# A nanobody against a Bacteroides winged helix-turn-helix protein

The target is a winged helix-turn-helix domain-containing protein from Bacteroides.

Target sequence: MNEQDFNSALTKIGRILRETREINTRELFSKLSSAHMRIDRESFAFILGWLARDKKISVELRGDNMVISEQSSRYEFSFG

Starting nanobody, numbered sequentially along the chain: QVQLVESGGALVQPGGSLRLSCAASGRTESIDAMRWYRQAPGKEREWVAYIVLVFDIPLYEDSVKGRFTISRDDARNTVYLQMNSLKPEDTAVYYCAADAYEDGEDVLYWGQGTQVTVSS

Here is the predicted structure of the unmutated complex.
Amino acid sequence: MNEQDFNSALTKIGRILRETREINTRELFSKLSSAHMRIDRESFAFILGWLARDKKISVELRGDNMVISEQSSRYEFSFG
Amino acid sequence: QVQLVESGGALVQPGGSLRLSCAASGRTESIDAMRWYRQAPGKEREWVAYIVLVFDIPLYEDSVKGRFTISRDDARNTVYLQMNSLKPEDTAVYYCAADAYEDGEDVLYWGQGTQVTVSS
Repeated sequence: MNEQDFNSALTKIGRILRETREINTRELFSKLSSAHMRIDRESFAFILGWLARDKKISVELRGDNMVISEQSSRYEFSFG
Repeated sequence: QVQLVESGGALVQPGGSLRLSCAASGRTESIDAMRWYRQAPGKEREWVAYIVLVFDIPLYEDSVKGRFTISRDDARNTVYLQMNSLKPEDTAVYYCAADAYEDGEDVLYWGQGTQVTVSS
């Protein structure tokens, strides 16, 4: 995965999480594919792990599903 | 639609510092990320810095790491590029860009650029 693809994937994950409060990893991967991004499972797992380690997302196991949510930020984002 | 206006470009001496601003207006709620690019005379436009807004994650091209810092002021719909330890090689027109998602489409908006010149 090149640098441009990594930055684009990160941006799209951020957009999806801003639109939903939480999403399971299967659905998130599917939505990235629908946004015309070709990302393999290894790269996807790396990005999620990196975001979780940096405390930008929370990962919770619910039954057979791994659920992703954006962690609370001290910033209230609005450009409008 | 999104409009971007850069400012802050100037002539500075090597080792100096400068802060660029990029003010966004219009449908700014559609913006997912902001970018800085630069284009030196006779060269291709190149990526410099990137900020993913929802995560507040800055990303940098290797040659500027440790010297440049991207930041934001959400109340003013503005991002900044703080440039320290400037070198003649940093001379370029600096462009702001915004990644937006509008009506199911990814759109990239560009500013008009601001000139930075690093010279003794």

All structures and effects on binding described here are computed, and none has been tested by experiment.

## CDR2 and the target helix around Gly14

The first variant combines Glu29Phe, Val54Tyr, Ile57His and Leu59Lys. In the starting binder, Glu29 makes backbone hydrogen bonds to target Arg18 and Phe79, Val54 touches target Gly14 and Glu70, Ile57 meets target Leu10, Trp50 and Lys56, and Leu59 rests on target Asn7. As modeled, the set appears to leave binding about the same, so the starting design remains the baseline. Tyr54 reaches target Leu17, Arg18 and Arg74, but position 29 loses its hydrogen bonds and the binder shifts. Gains and losses may cancel.

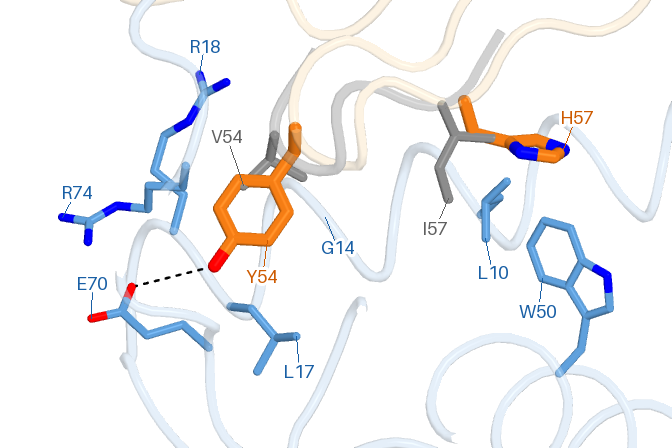
Val54Tyr and Ile57His, with old side chains in gray, new ones in orange, and target residues including Gly14, Trp50 and Glu70 in blue. Only one of the repeated predictions is pictured each time, with dashes for its possible hydrogen bonds; the discussion ignores those that don't recur across predictions.

Val54Phe, Asp56Asn and Ile57Val revisit two of these positions and alter a residue that grazes target Lys56. With them, the binder is predicted to bind more avidly, and this variant becomes the baseline. Phe54 adds target Leu17 and Arg18 to the valine's contacts, Asn56 stays peripheral, and Val57 lets go of target Leu10. Glycine leaves a hollow on a helix surface, and a ring covering target Gly14 plausibly contributes to the gain.

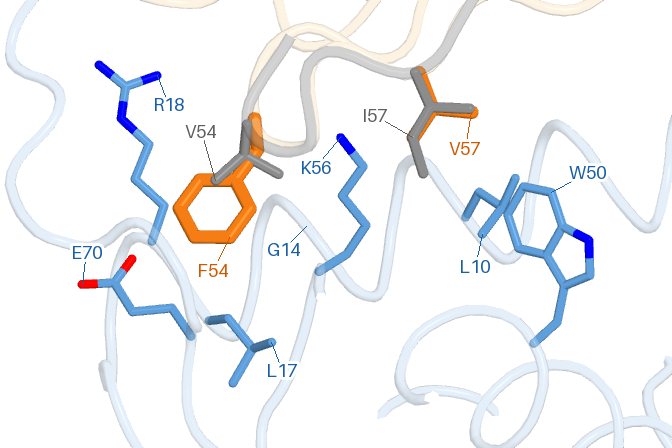
Val54Phe and Ile57Val beside target Leu10, Gly14, Leu17, Arg18 and Trp50.

Next come Thr28Ser, Phe54Tyr, Phe55Glu and Tyr101Phe. Thr28 contacts target Phe79 and Gly80, and Tyr101 lies against target Arg15. Beside Phe54, Phe55 sits among target Ile13, Gly14, Leu17, Leu51, Lys56 and Ile57. With these substitutions, predicted binding weakens sharply, and no reliable bound arrangement emerges. Placing a carboxylate in the largely hydrophobic pocket of Phe55 is a likely cause, though the other changes may contribute.

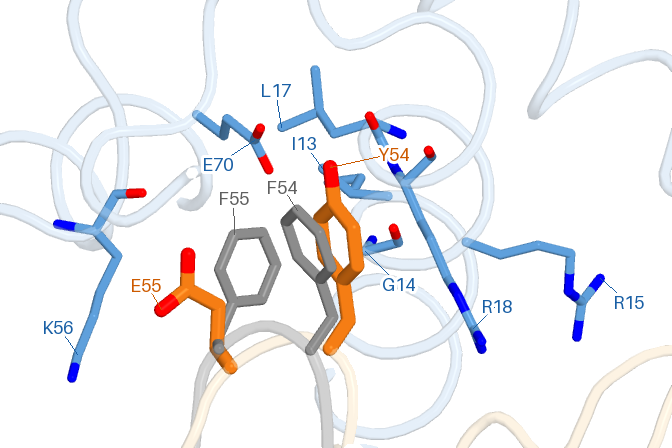
Phe55Glu and Phe54Tyr, superimposed on the earlier design's pose, near target Ile13, Gly14, Leu17 and Lys56.

Asp32Tyr and Phe55Met replace the same ring and an aspartate that touches target Thr11 and forms a salt bridge with target Arg15. Against the baseline, this variant ranks far lower for predicted binding. Its placement is too uncertain to assign contacts. Flexible methionine may fill the pocket poorly, and tyrosine may crowd the helix.

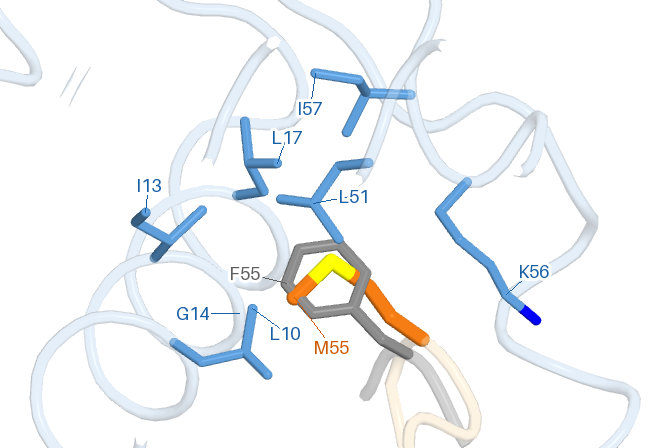
Phe55Met with target Leu10, Ile13, Leu17 and Leu51.

Asp32Glu, Met34Thr and Phe55Ile change those two positions again, along with a methionine that touches target Phe79. The modeled combination appears to impair binding severely, and the complex is again poorly defined. Position 32 keeps its charge and position 55 stays hydrophobic, which suggests that shape matters, although shortening residue 34 could also be costly.

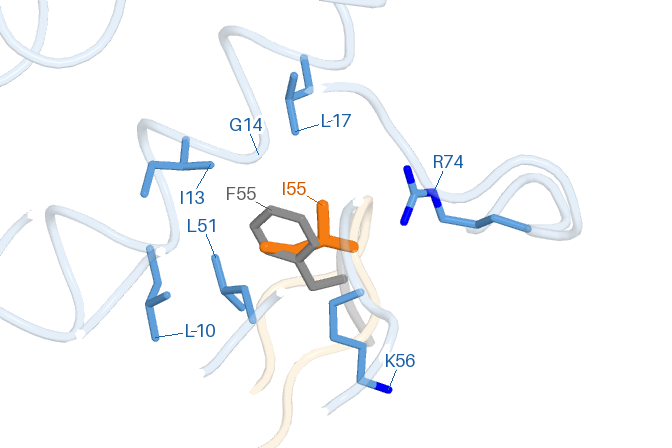
Phe55Ile with target Ile13, Gly14, Leu17 and Leu51.

Met34Ile and Phe54Val put branched side chains at the contacts with target Phe79 and the Gly14 hollow. The binder is expected to bind far less avidly, and no dependable pose is found. Valine probably covers too little of the helix, but its effect cannot be separated here from that of Ile34.

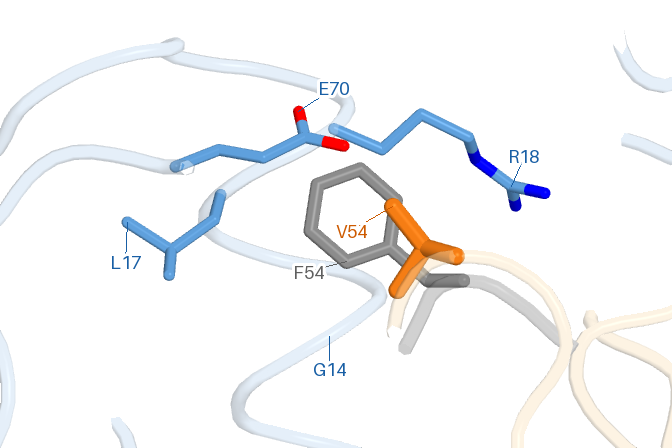
Phe54Val with target Gly14, Leu17, Arg18 and Glu70.

## The polar contacts at target Asn7, Thr11 and Arg15

Asp32Gln, Tyr50Thr and Phe54Leu replace a salt-bridge partner of target Arg15, a tyrosine that touches target Asn7 and hydrogen-bonds to Thr11, and the ring over target Gly14. Predicted binding holds roughly steady, and the baseline is kept. Gln32 hydrogen-bonds to target Arg15 and Thr50 to target Asn7, while binder Arg35 now bonds to target Asn7 and Thr11. Leu54 touches only target Gly14, so the new polar network may offset lost packing.

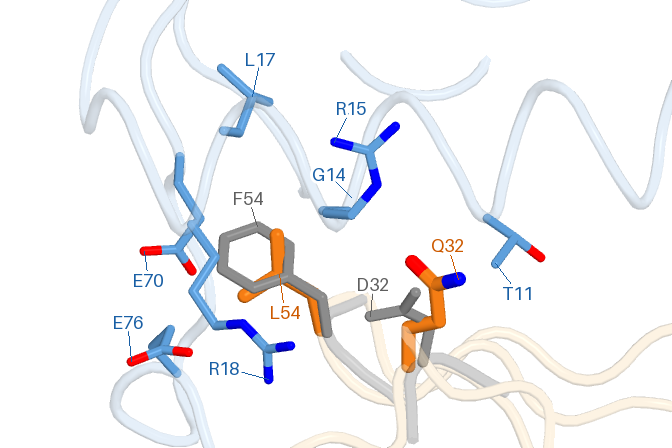
Phe54Leu and Asp32Gln near target Thr11, Gly14, Arg15 and Arg18.

The next variant carries Glu29Asn, Asp32Asn, Leu59Gln and Tyr101Trp. In the baseline, Glu29 only brushes target Arg18 and Phe79, Leu59 lies on target Phe6 and Asn7, and Asp32 and Tyr101 both meet target Arg15. The variant ranks higher for predicted binding and becomes the baseline. The Asn29 backbone hydrogen-bonds to target Arg18, Gln59 touches target Asn7, and Asn32 and Trp101 lie against target Arg15. That arginine loses its salt bridges to binder positions 32 and 106, so these pairs seem dispensable, perhaps because water competes for them. No single substitution can be credited.

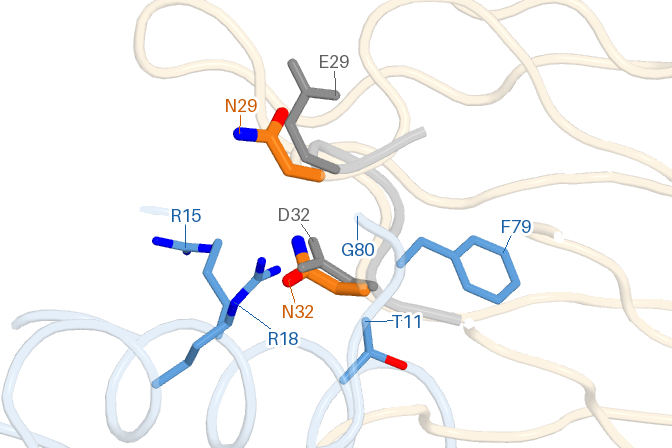
Asp32Asn and Glu29Asn near target Arg15, Arg18 and Phe79.

Gln59Leu and Trp101Glu alter the side chains resting on target Asn7 and Arg15. In the model, the pair appears to impair binding. Leu59 regains target Phe6, and binder Asp106 again pairs with target Arg15. Glu101 also touches that arginine but lies close to target Glu19. Repulsion between the acids, along with loss of the broad indole surface, may outweigh the gains.

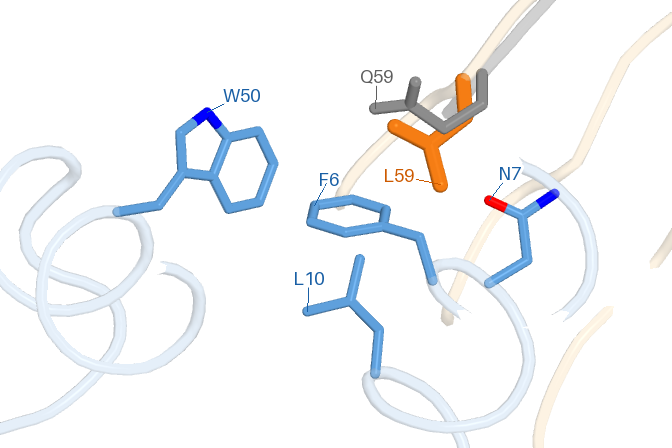
Gln59Leu beside target Phe6, Asn7, Leu10 and Trp50.

Asn32Asp, at another contact with target Arg15, is now combined with Gln59Leu and Trp101Glu. This binder is predicted to bind less avidly than the baseline. Asp32 forms salt bridges with target Arg15 and Arg18, while Glu101 remains near target Glu19. The added ion pairs apparently cannot make up for the other two substitutions.

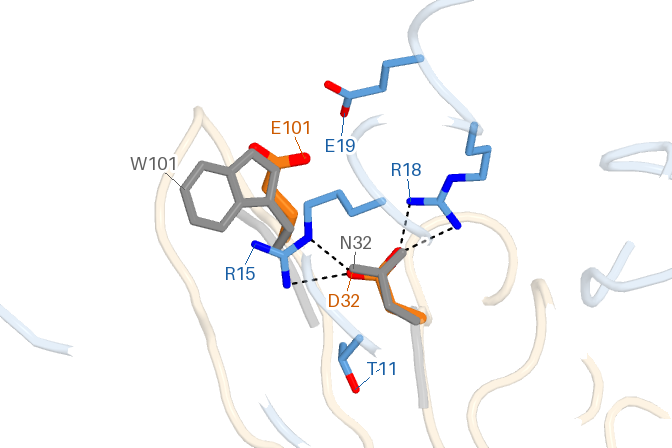
Asn32Asp and Trp101Glu near target Arg15, Arg18 and Glu19.

## The CDR2 face from target Asn7 to Leu17

Tyr50His, Val52Met, Leu53Ile and Gln59Thr span CDR2. Tyr50 hydrogen-bonds to target Thr11, Val52 touches target Leu10 and Thr11, Leu53 meets target Phe79, and Gln59 meets target Asn7. With the four changes, computed binding weakens greatly. His50 lacks the bond to target Thr11, Met52 extends to target Asn7, Ile53 keeps its partner, and Thr59 gains a hydrogen bond to target Asn7. The missing bond or crowding by methionine may matter, but the contacts do not explain so large a drop.

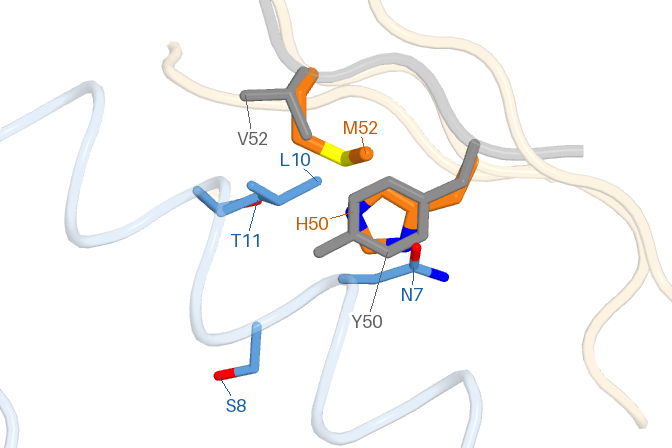
Val52Met and Tyr50His beside target Asn7, Ser8, Leu10 and Thr11.

Phe54Val, Phe55Leu and Gln59Leu put aliphatic side chains in place of both rings around target Gly14 and the amide on target Asn7. Compared with the baseline, the variant ranks far lower for predicted binding. Val54 retains only target Gly14 and Arg18, and Leu55 only target Gly14 and Leu51. Neither reaches target Leu17, and new polar contacts elsewhere seem a poor exchange for a filled hydrophobic core.

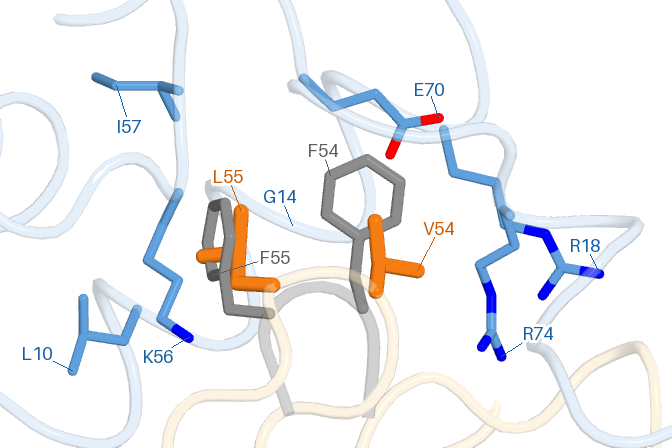
Phe55Leu and Phe54Val near target Gly14, Arg18, Lys56 and Ile57.

## The flanks, from target Asn7 to Arg18 and Phe79

Asn29Asp and Tyr50Phe change residues that hydrogen-bond to target Arg18 and Thr11, respectively. The modeled pair appears to impair binding. Asp29 keeps its bond, which comes from the backbone. Phe50 still lies on target Asn7 but has no hydroxyl to offer target Thr11. That loss is the likelier cause, though the new charge at position 29 may also count.

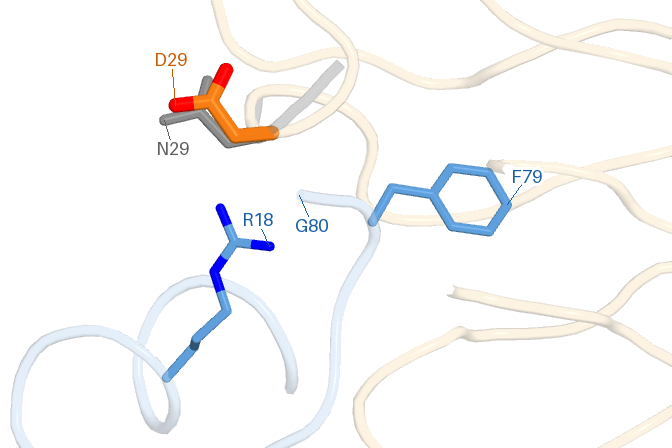
Asn29Asp with target Arg18, Phe79 and Gly80.

Thr28Ser, Asn32Asp, Tyr50Phe and Leu53Lys follow. Thr28 skims the end of the target chain, where Leu53 leans on target Phe79, while Asn32 and Tyr50 engage target Arg15 and Thr11. The binder is expected to bind much less avidly. Ser28 and Lys53 find no lasting partner, and binder Ile31, Met34 and Asn77 all lose target Phe79. Asp32 pairs with target Arg15 and Arg18, but Phe50 again lacks its hydrogen bond. A charged lysine may disrupt the nonpolar cradle that holds the target's tail.

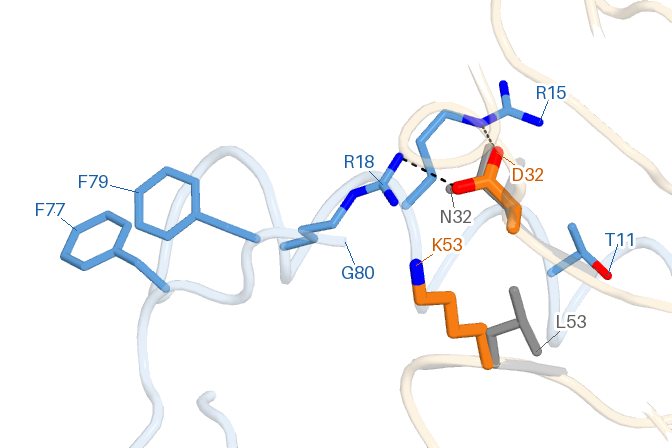
Asn32Asp and Leu53Lys near target Arg15, Arg18, Phe77 and Phe79.

Asn32Asp, Phe54Val, Gln59Leu and Trp101Glu together alter the contacts with target Arg15, the Gly14 hollow and Asn7. Predicted binding weakens steeply. Asp32 makes its salt bridges, Glu101 neighbors target Glu19, and Val54 touches only target Gly14. The earlier variant with just the other three substitutions suffers less, which singles out Phe54Val as a cost, probably through lost packing on target Leu17, Arg18 and Glu70.

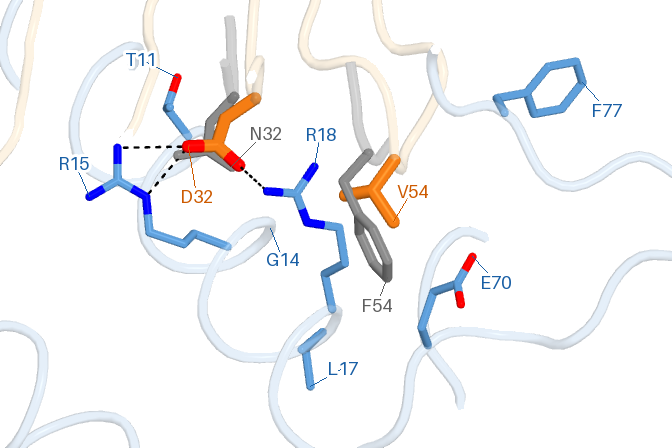
Phe54Val and Asn32Asp near target Gly14, Arg15, Leu17 and Arg18.

Ile31Phe and Gln59Thr replace side chains touching target Phe79 and Asn7, respectively. This variant ranks above the baseline for predicted binding and replaces it. Phe31 meets target Phe79, while Thr59 touches target Phe6 and hydrogen-bonds to target Asn7. Binder Phe55 and Val57 pick up target Leu10, although binder Leu53 leaves target Phe79. Aromatic packing and a well-placed hydroxyl may both help, but their shares are unknown.

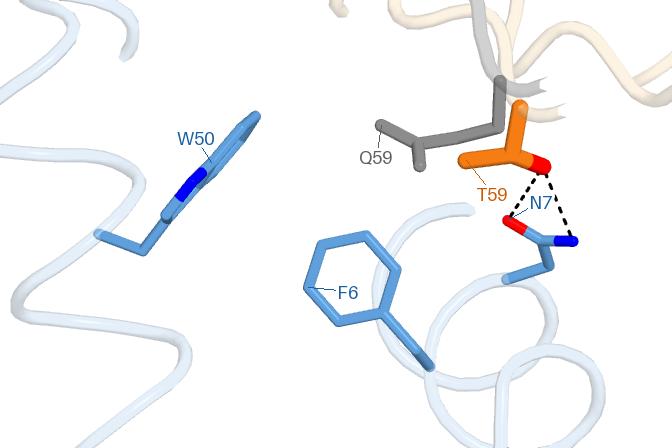
Gln59Thr beside target Phe6, Asn7 and Trp50.

Ser30Thr, Asn32Thr, Val52Ala and Phe55Leu change a serine with no stable target contact, the residues on target Arg15 and Leu10, and the ring in the hydrophobic pocket. As modeled, they appear to impair binding. Thr30 remains free, Thr32 leaves target Arg15 and only grazes Thr11, and Ala52 still touches target Leu10. Leu55 gains a backbone hydrogen bond to target Arg74 but loses target Leu10, Leu17, Lys56 and Ile57. An underfilled pocket is again a plausible explanation.

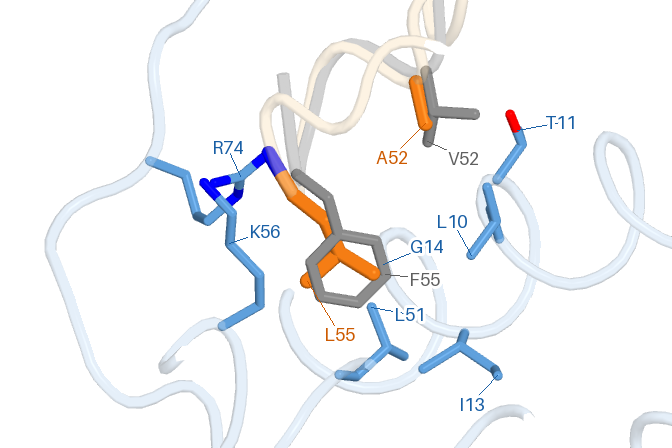
Phe55Leu and Val52Ala near target Leu10, Ile13, Gly14 and Leu51.

## The interface as a whole

The best design carries Glu29Asn, Ile31Phe, Asp32Asn, Val54Phe, Asp56Asn, Ile57Val, Leu59Thr and Tyr101Trp. It ranks far above the starting nanobody for predicted binding, and its interface is modeled with moderate confidence.

Final sequence: QVQLVESGGALVQPGGSLRLSCAASGRTNSFNAMRWYRQAPGKEREWVAYIVLFFNVPTYEDSVKGRFTISRDDARNTVYLQMNSLKPEDTAVYYCAADAWEDGEDVLYWGQGTQVTVSS

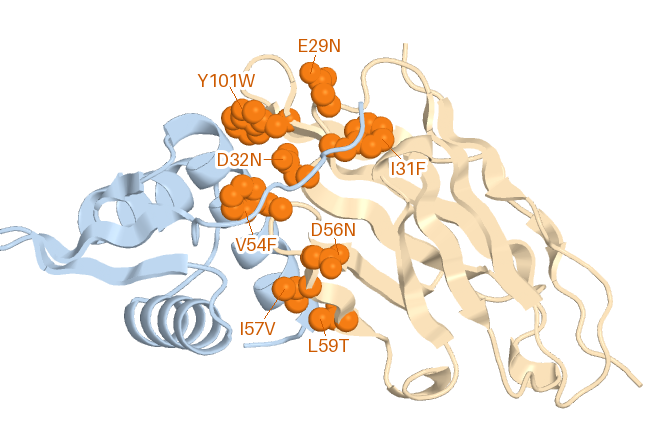
The final complex, with the target in pale blue, the binder in pale orange, and side chains that differ from the start as orange spheres.

The predictions favor two adjacent phenylalanines at the center of the binder's surface. Phe55 fills the pocket lined by target Leu10, Ile13, Leu17, Leu51 and Ile57, and every variant that replaces it fares worse, though always with other substitutions present. Phe54 covers target Gly14 and its neighbors. Leucine is tolerated there in one combination, whereas valine is costly.

Around this core, the favored binder surrounds target Phe79 with side chains including Phe31 and Met34, and keeps a compact Val52 on target Leu10. It supplies hydrogen bonds to target Thr11 and Asn7, here through the hydroxyls of Tyr50 and Thr59. The one tolerated replacement of Tyr50 comes with binder Arg35 taking over the bond to target Thr11. Neutral Asn32 and aromatic Trp101 lie against target Arg15, and the backbone of Asn29 holds target Arg18.

The predictions disfavor combinations that shrink the two central rings, put charge at binder position 53 or 55, leave target Thr11 without its hydrogen bond, or place an acid at binder position 101 beside target Glu19. Extra salt bridges to the target's arginines do not rescue predicted binding where packing is lost.